An exposed stretch of β-strand and loop poses a mixed chemical problem: a binder must cover nonpolar side chains while satisfying backbone groups and carboxylates that would otherwise bond to water. Here that surface belongs to a bacterial acyltransferase, and the binder is a nanobody.

Target sequence: MKKIFFLISKVIIPLFYSQKYLTGRWFQYPNVEGYKWCWKAVFLQKILGKNRKVPWPISGQIVVGNKDNIHFDINDLNNFQHYGCYFQNYRGNITLGKGTYIAPNVGIITENHDLLNLDLHQKAQDVVIGEQCWIGMN

Starting nanobody: QVQLQESGGGLVQAGGSLRLSCKASGITFSKYYMTWYRQAPGKERELVALIWISGTEFTVDSVKGRFTISRDNVQNTVYLEMNNLKPEDTAVYYCNAGLSGERDSYWGQGTQVTVSS

The predicted pose of the binder on its target:
Amino acid sequence: MKKIFFLISKVIIPLFYSQKYLTGRWFQYPNVEGYKWCWKAVFLQKILGKNRKVPWPISGQIVVGNKDNIHFDINDLNNFQHYGCYFQNYRGNITLGKGTYIAPNVGIITENHDLLNLDLHQKAQDVVIGEQCWIGMN
Amino acid sequence: QVQLQESGGGLVQAGGSLRLSCKASGITFSKYYMTWYRQAPGKERELVALIWISGTEFTVDSVKGRFTISRDNVQNTVYLEMNNLKPEDTAVYYCNAGLSGERDSYWGQGTQVTVSS
């Protein structure tokens, strides 16, 4: 059953997600957790359109401002499978250090308003999070 | 006072190589994440490569396999090895030093890289 699930998923799931994100420890047999995340997410994400443009499996309860401005190790794909996180990266980059865990309900903000000049949007400032960190929980 | 000084830029033919250096002073270099950015004329500044304090590196897809970032904590210097250069790599390259989770950072003045066809 587990082997059959893996083989079927390996054929079908790439129709919905970029192959780049279907690699690494979560997608190497006997680990099937990556494909489980894909099946859990695919209907809401790709059929109903919640986070449709994001090329990796992501919870509908997580917001990514710009899919091209967040950088992470594929082995940390688990950070997008829970809930409540807000990656505010419409113009600024967020780069997550390898092995870092982002707890549910964490916001990472790259943009501030320019309070001294309200006619100009403040330029985004990139955020780099260290490796092997636990981020969140107060 | 913090100072980041880039060097190693210049004019090179397509397919050629350059090594950029950025020497830092006024910081505890080993505690800083070091980043290379570039800005081509008429374009926004873009991220190129980053190296964590551990030495683990990240490079953006457009230069992956061609550019390598490294650091030398003894010399307080970060490097960008640029190979198989293309005209689209022409830009001013900037060094940046930052601390984890902080949006404030330090910038160098930039070094020009020009790749002729």

Residues are numbered sequentially along each chain, not by an antibody convention. Initially, binder Y33, L50 and W52 gather around target V128, while binder Y37 hydrogen-bonds to target D126, and binder S54 and T56 to target E131. Each candidate makes one or two swaps in the baseline, the best nanobody so far. All structures and outcomes are computational, resting on predicted interfaces rather than assays.

## Candidate 1: G101N

Binder G101, in CDR3, shares a backbone-to-backbone hydrogen bond with target V128. Modeling suggests that, upon G101N, the binder gains affinity. Asparagine keeps that bond and adds one to the backbone of target G130, which binder S100 relinquishes. The amide probably serves this backbone site better, and G101N enters the baseline.

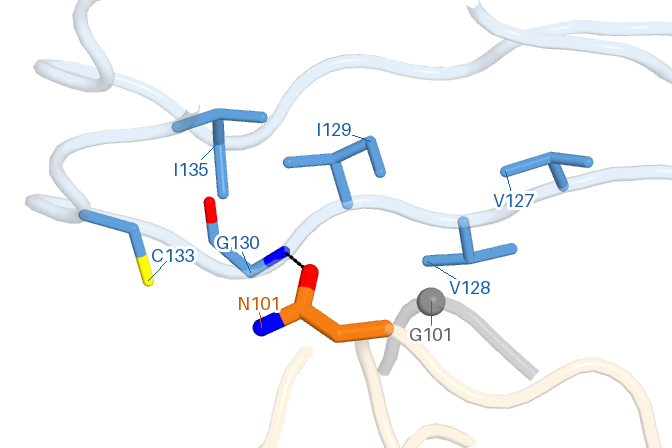
G101N beside target V128 and G130, with the old residue gray, the new one orange and the target blue. Dashes in these pictures mark polar contacts in a single prediction; the text goes by what most predictions agree on, which may be fewer bonds.

## Candidate 2: W52F

In CDR2, binder W52 lies against target T95, L96, G97, V128 and E131 and hydrogen-bonds to the I129 backbone. Once W52F is made, the predicted interaction is essentially preserved. Phenylalanine gives up only the bond and the L96 contact, suggesting that aromatic coverage matters more than either. The baseline keeps tryptophan.

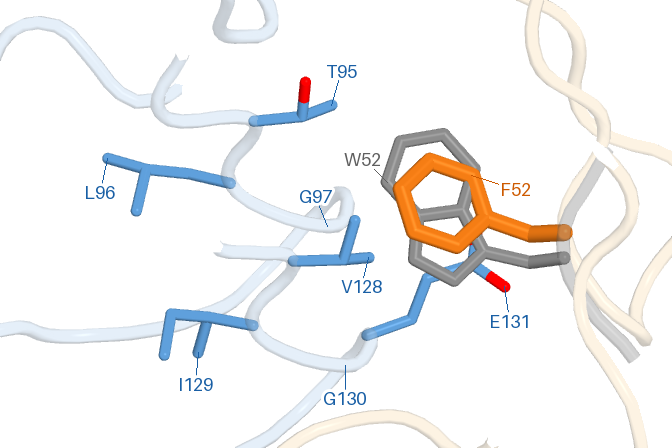
W52F near target T95, G97, I129 and E131.

## Candidate 3: Y33F+N101D

Binder Y33, in CDR1, rests on target V128, while binder N101 bonds to the target backbone at V128 and G130. Y33F+N101D is likely very detrimental to binding and is dropped. No reliable bound arrangement emerges. Aspartate lacks asparagine's side-chain hydrogen-bond donor, but the missing tyrosine hydroxyl could also contribute.

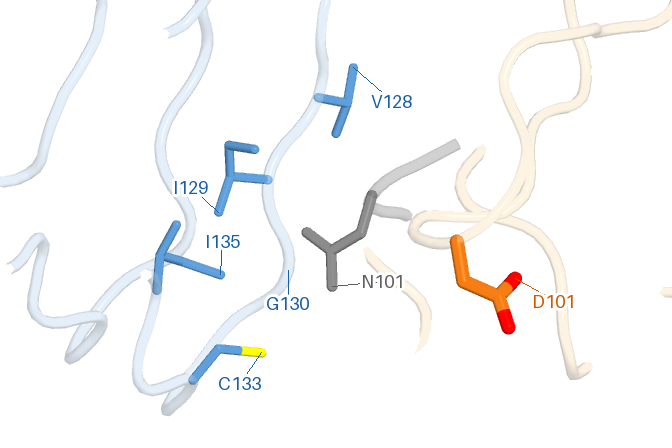
N101D overlaid on the earlier pose, near target V128 and G130.

## Candidate 4: F58M+S100A

Binder F58, in CDR2, contacts target H71, while binder S100 only grazes target V128, I129 and G130. Judged against the baseline, the F58M+S100A variant's predicted hold is firmer. Both positions keep their partners, so the contacts neither explain the gain nor assign it to one swap. Both are carried forward.

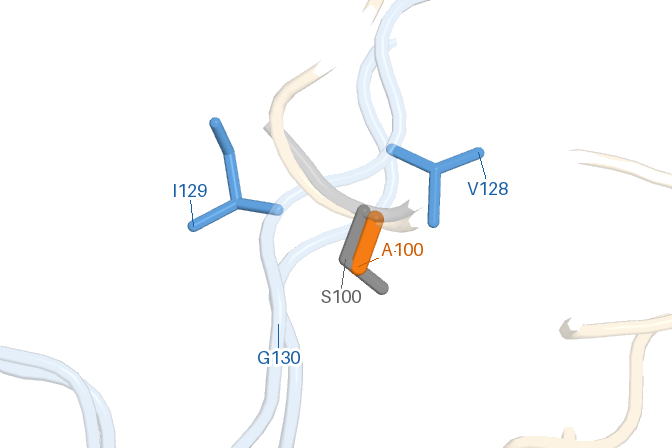
S100A beside target V128, I129 and G130.

## Candidate 5: T56D+N101Y

Binder T56, in CDR2, hydrogen-bonds to target E131, and binder N101 to target V128 and G130. With the binder modified through T56D+N101Y, its predicted affinity falls sharply. The rejected variant cannot be placed with confidence. Aspartate may repel target E131, and tyrosine may be too bulky beside the backbone.

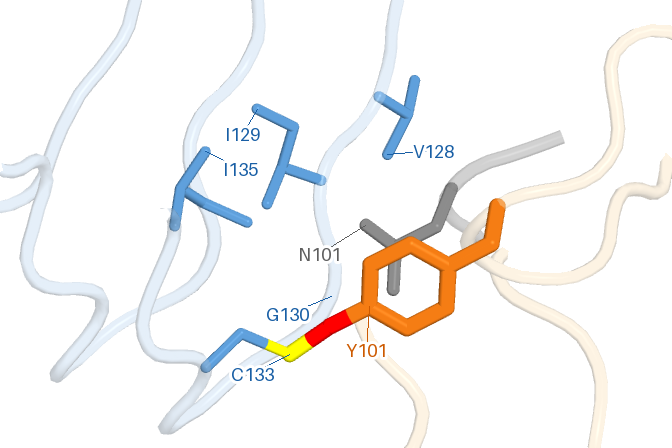
N101Y near target G130, C133 and I135.

## Candidate 6: Y33W+S54R

Binder Y33 covers target V128, and binder S54, in CDR2, bonds to target E131. As long as Y33W+S54R is included, the binder is expected to fall far short of the baseline, which stands. No dependable complex results. Although arginine could pair with glutamate, either enlarged side chain may crowd the interface.

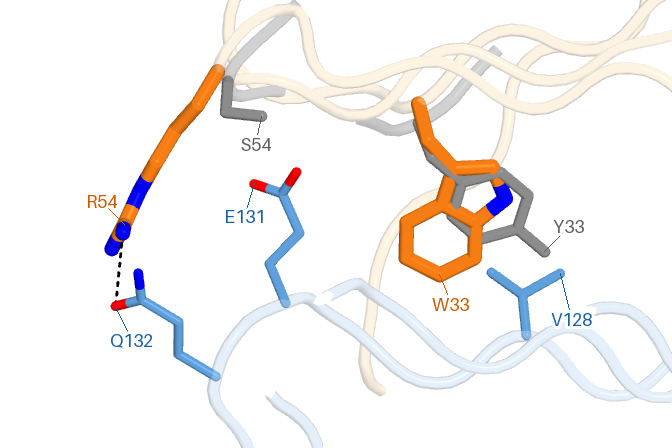
Y33W+S54R with target V128, E131 and Q132.

## Candidate 7: N101L

Binder N101 engages the target backbone at V128 and G130. Modeling suggests that N101L costs much of the affinity, and it is discarded. The binding geometry becomes uncertain. Because leucine is similar in size to asparagine but nonpolar, the site probably favors a side chain able to hydrogen-bond.

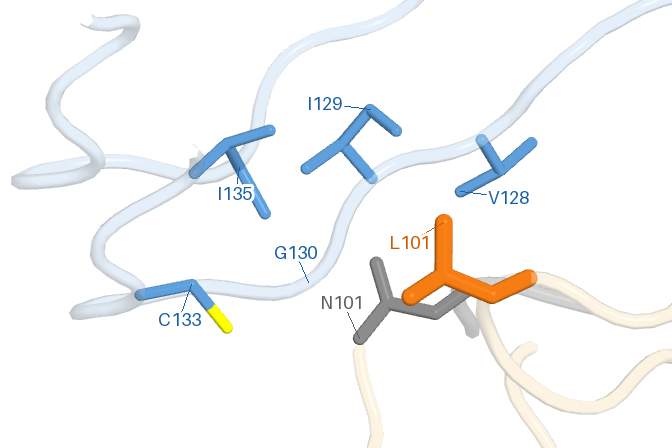
N101L near target V128, G130 and I135.

## Candidate 8: W52F

In the present baseline, binder W52 touches target T95, L96, G97 and E131 and bonds to the I129 backbone. Once W52F is made here, the computed interaction stays about as strong. Phenylalanine trades target L96 and I129 for V128, again suggesting that a smaller aromatic ring suffices. Tryptophan stays.

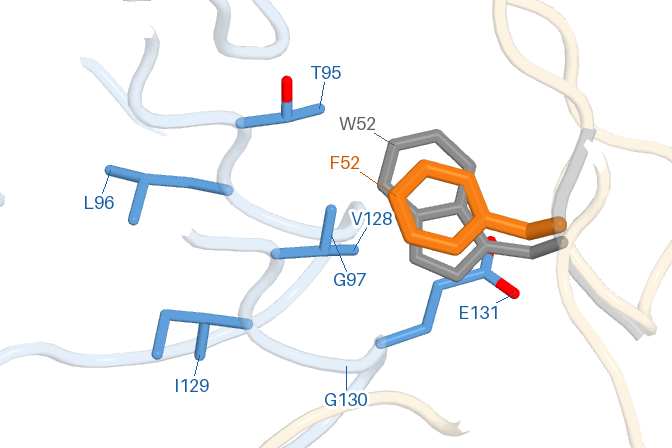
W52F against target T95, G97, V128 and E131.

## Candidate 9: L50Q+R103S

Binder L50, in CDR2, sits against target V128, and binder R103, in CDR3, bonds to the backbone of target I109. L50Q+R103S is likely to harm binding severely and is set aside. No credible pose is found. Glutamine may suit valine poorly, and serine probably lacks arginine's reach.

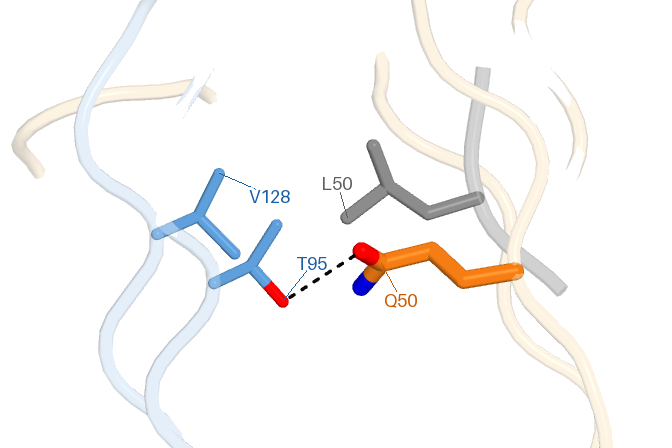
L50Q beside target T95 and V128.

## Candidate 10: M58L+A100I

Binder M58 meets target H71, while binder A100 skims target V128, I129 and G130. Against the baseline, the M58L+A100I variant's predicted hold is much looser, so neither swap is kept. Its placement is unresolved. Both swaps introduce branching, which may fit poorly where a flexible or small side chain sat.

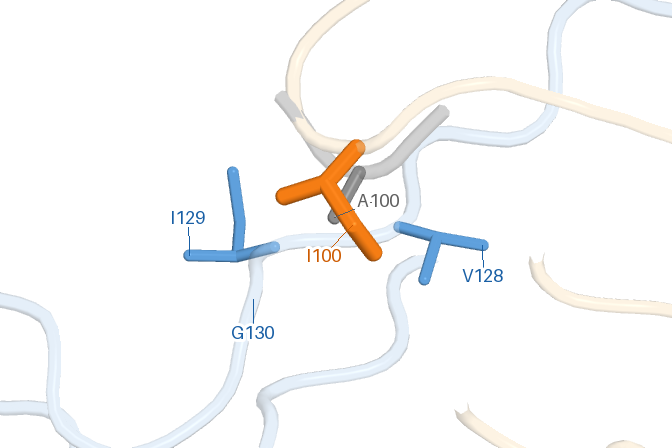
A100I alongside target V128, I129 and G130.

## Candidate 11: Y33G+W52L

Binder Y33 contacts target V128, and binder W52 spans target T95 to G97 and E131, also bonding to I129. Through Y33G+W52L, predicted affinity drops steeply, and the baseline stands. No convincing complex appears, plausibly because removing two aromatic rings strips away too much packing surface.

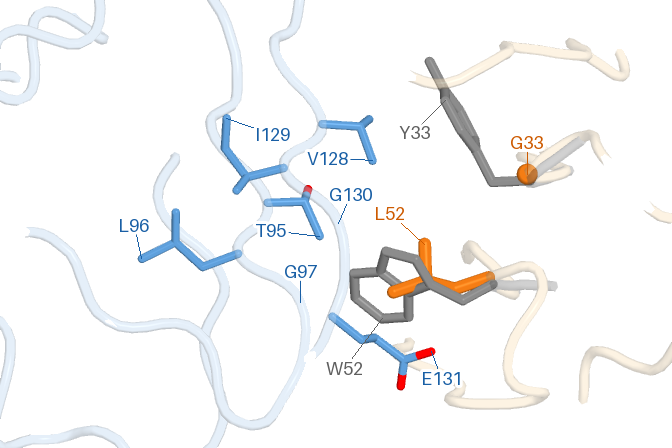
Y33G+W52L overlaid on the earlier pose, near target T95, V128 and E131.

## Candidate 12: Y33S

This swap alters only binder Y33, the ring on target V128. As long as Y33S is present, the binder is expected to underperform the baseline by a wide margin. Serine scarcely reaches the valine, suggesting that a hydroxyl on a short side chain cannot replace the ring's packing. Tyrosine is retained.

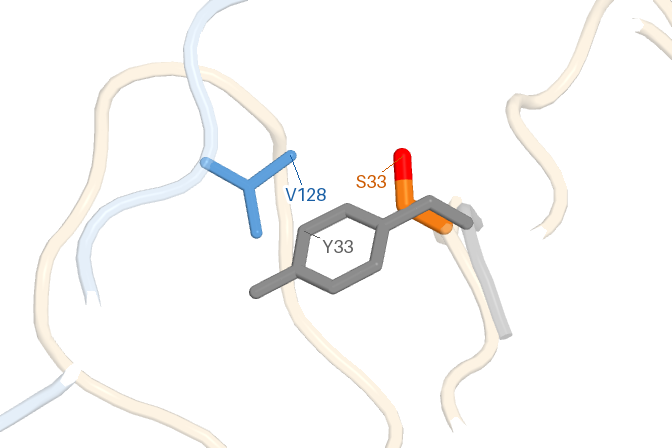
Y33S next to target V128.

## Candidate 13: Y33H+W52H

Together, binder Y33 and W52 cover target V128, T95 to G97 and E131. Modeling suggests a large loss of affinity upon Y33H+W52H, which is not adopted. The bound orientation is doubtful. Histidine is aromatic, but may be too small and polar at one or both positions.

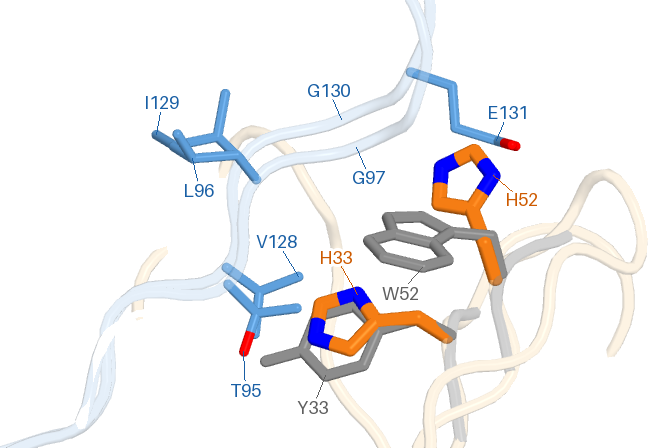
Y33H+W52H overlaid on the earlier pose, near target G97, V128 and E131.

## Candidate 14: W52F+N101L

Binder W52 bonds to the target backbone at I129, and binder N101 at V128 and G130. Once W52F+N101L is made, the predicted interaction is badly undermined, with no trustworthy pose. The single swaps point to leucine as the likely cause. The baseline is unchanged.

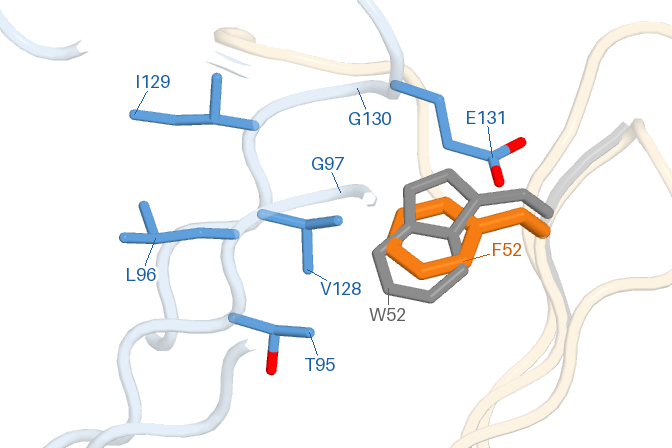
W52F amid target T95, G97, I129 and E131.

## Candidate 15: Y33F

Here binder Y33, resting on target V128, loses only its hydroxyl. Y33F is likely detrimental to binding and is not kept. The ring still contacts the valine, perhaps why the penalty is milder than with serine. Binder W52 loses its bond to target I129, but W52F tolerates that loss, so the contacts offer no clear explanation.

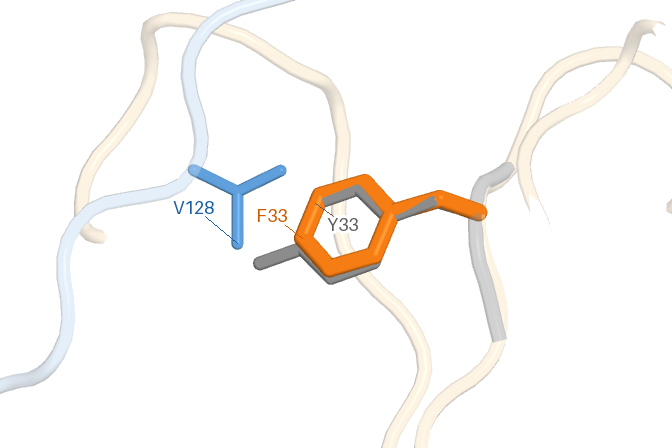
Y33F beside target V128.

## Candidate 16: D104M+S105T

Binder D104 and S105, in CDR3, make no lasting target contact. Judged against the baseline, the D104M+S105T variant's predicted hold is firmer, and both swaps are adopted. Binder M104 brushes target Q125, while binder T105 remains unengaged. Binder R103 gains a backbone hydrogen bond to Q125, and binder W52 loses its bond to target I129. The pair may act indirectly, by repositioning the loop.

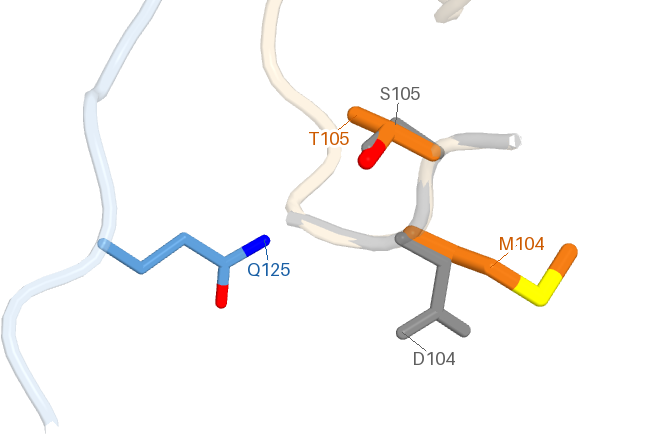
D104M+S105T near target Q125.

## Candidate 17: M58H+N101G

Binder M58 touches target H71, and binder N101 bonds to target V128 and G130. With M58H+N101G, predicted affinity falls greatly, and the baseline stands. Histidine keeps the H71 contact and adds a hydrogen bond, but glycine retains only the V128 bond, and binder R103 loses its bond to target Q125. Given the G101N result, removing the amide probably contributes.

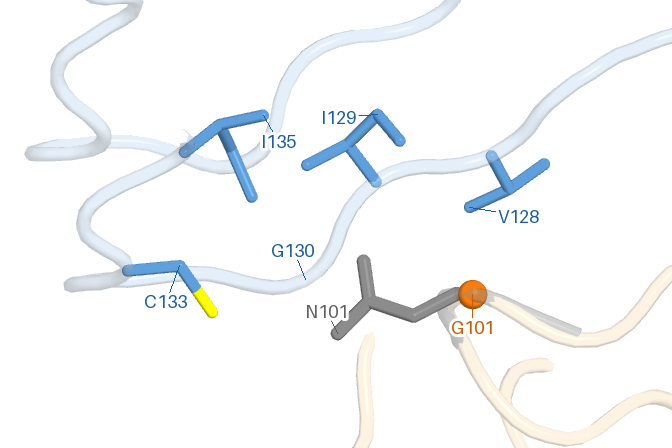
N101G beside target V128, I129 and G130.

## Candidate 18: L50G+R103W

Binder L50 contacts target V128, while binder R103 bonds to target I109 and Q125. As long as L50G+R103W is included, the binder is expected to trail the baseline badly. The rejected variant has no well-defined pose. Glycine may leave a cavity, and tryptophan is unlikely to reproduce arginine's bond to I109.

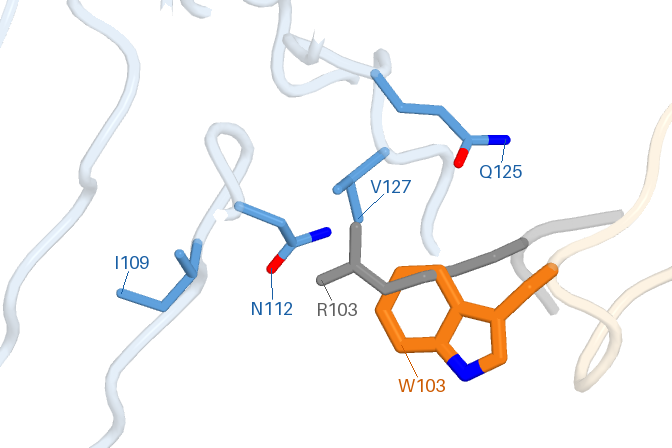
R103W overlaid on the earlier pose, near target I109, N112 and Q125.

## The resulting interface

The best design carries F58M+S100A+G101N+D104M+S105T. It is predicted to bind far better than the start, with moderate confidence in its interface.

Final nanobody: QVQLQESGGGLVQAGGSLRLSCKASGITFSKYYMTWYRQAPGKERELVALIWISGTEMTVDSVKGRFTISRDNVQNTVYLEMNNLKPEDTAVYYCNAGLANERMTYWGQGTQVTVSS

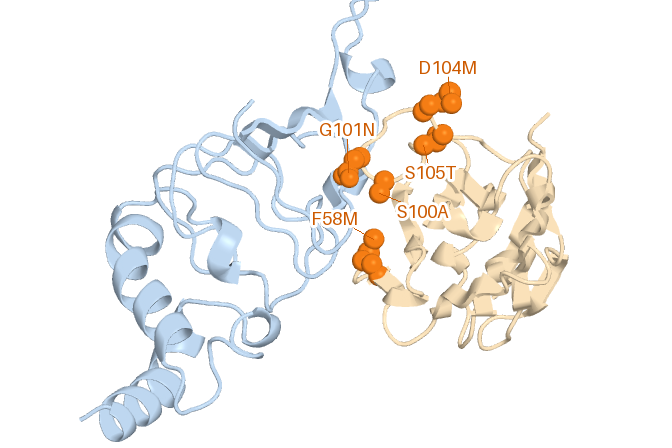
The final complex, with the target pale blue, the binder pale orange and the side chains changed from the start as orange spheres.

The predictions favor nonpolar cover on and around target V128, supplied by binder Y33, L50 and either tryptophan or phenylalanine at 52. Beside it, they favor partners for the target backbone: binder N101 for V128 and G130, and binder R103 for I109. Binder M58 with A100, and M104 with T105, are supported only as pairs, and the roles of L50 and R103 are likewise never isolated.

Polar contacts complete the modeled interface. The hydroxyl-bearing binder residues Y37, S54 and T56 meet target D126 and E131, and binder D61 forms a salt bridge with target K20, although binder K64 brings a like charge nearby.

In the binder, the predictions most clearly disfavor leucine at 101 and serine or phenylalanine at 33. Paired swaps also caution, less directly, against charge or bulk at 101, bulk at 54 or 100, and a carboxylate facing target E131.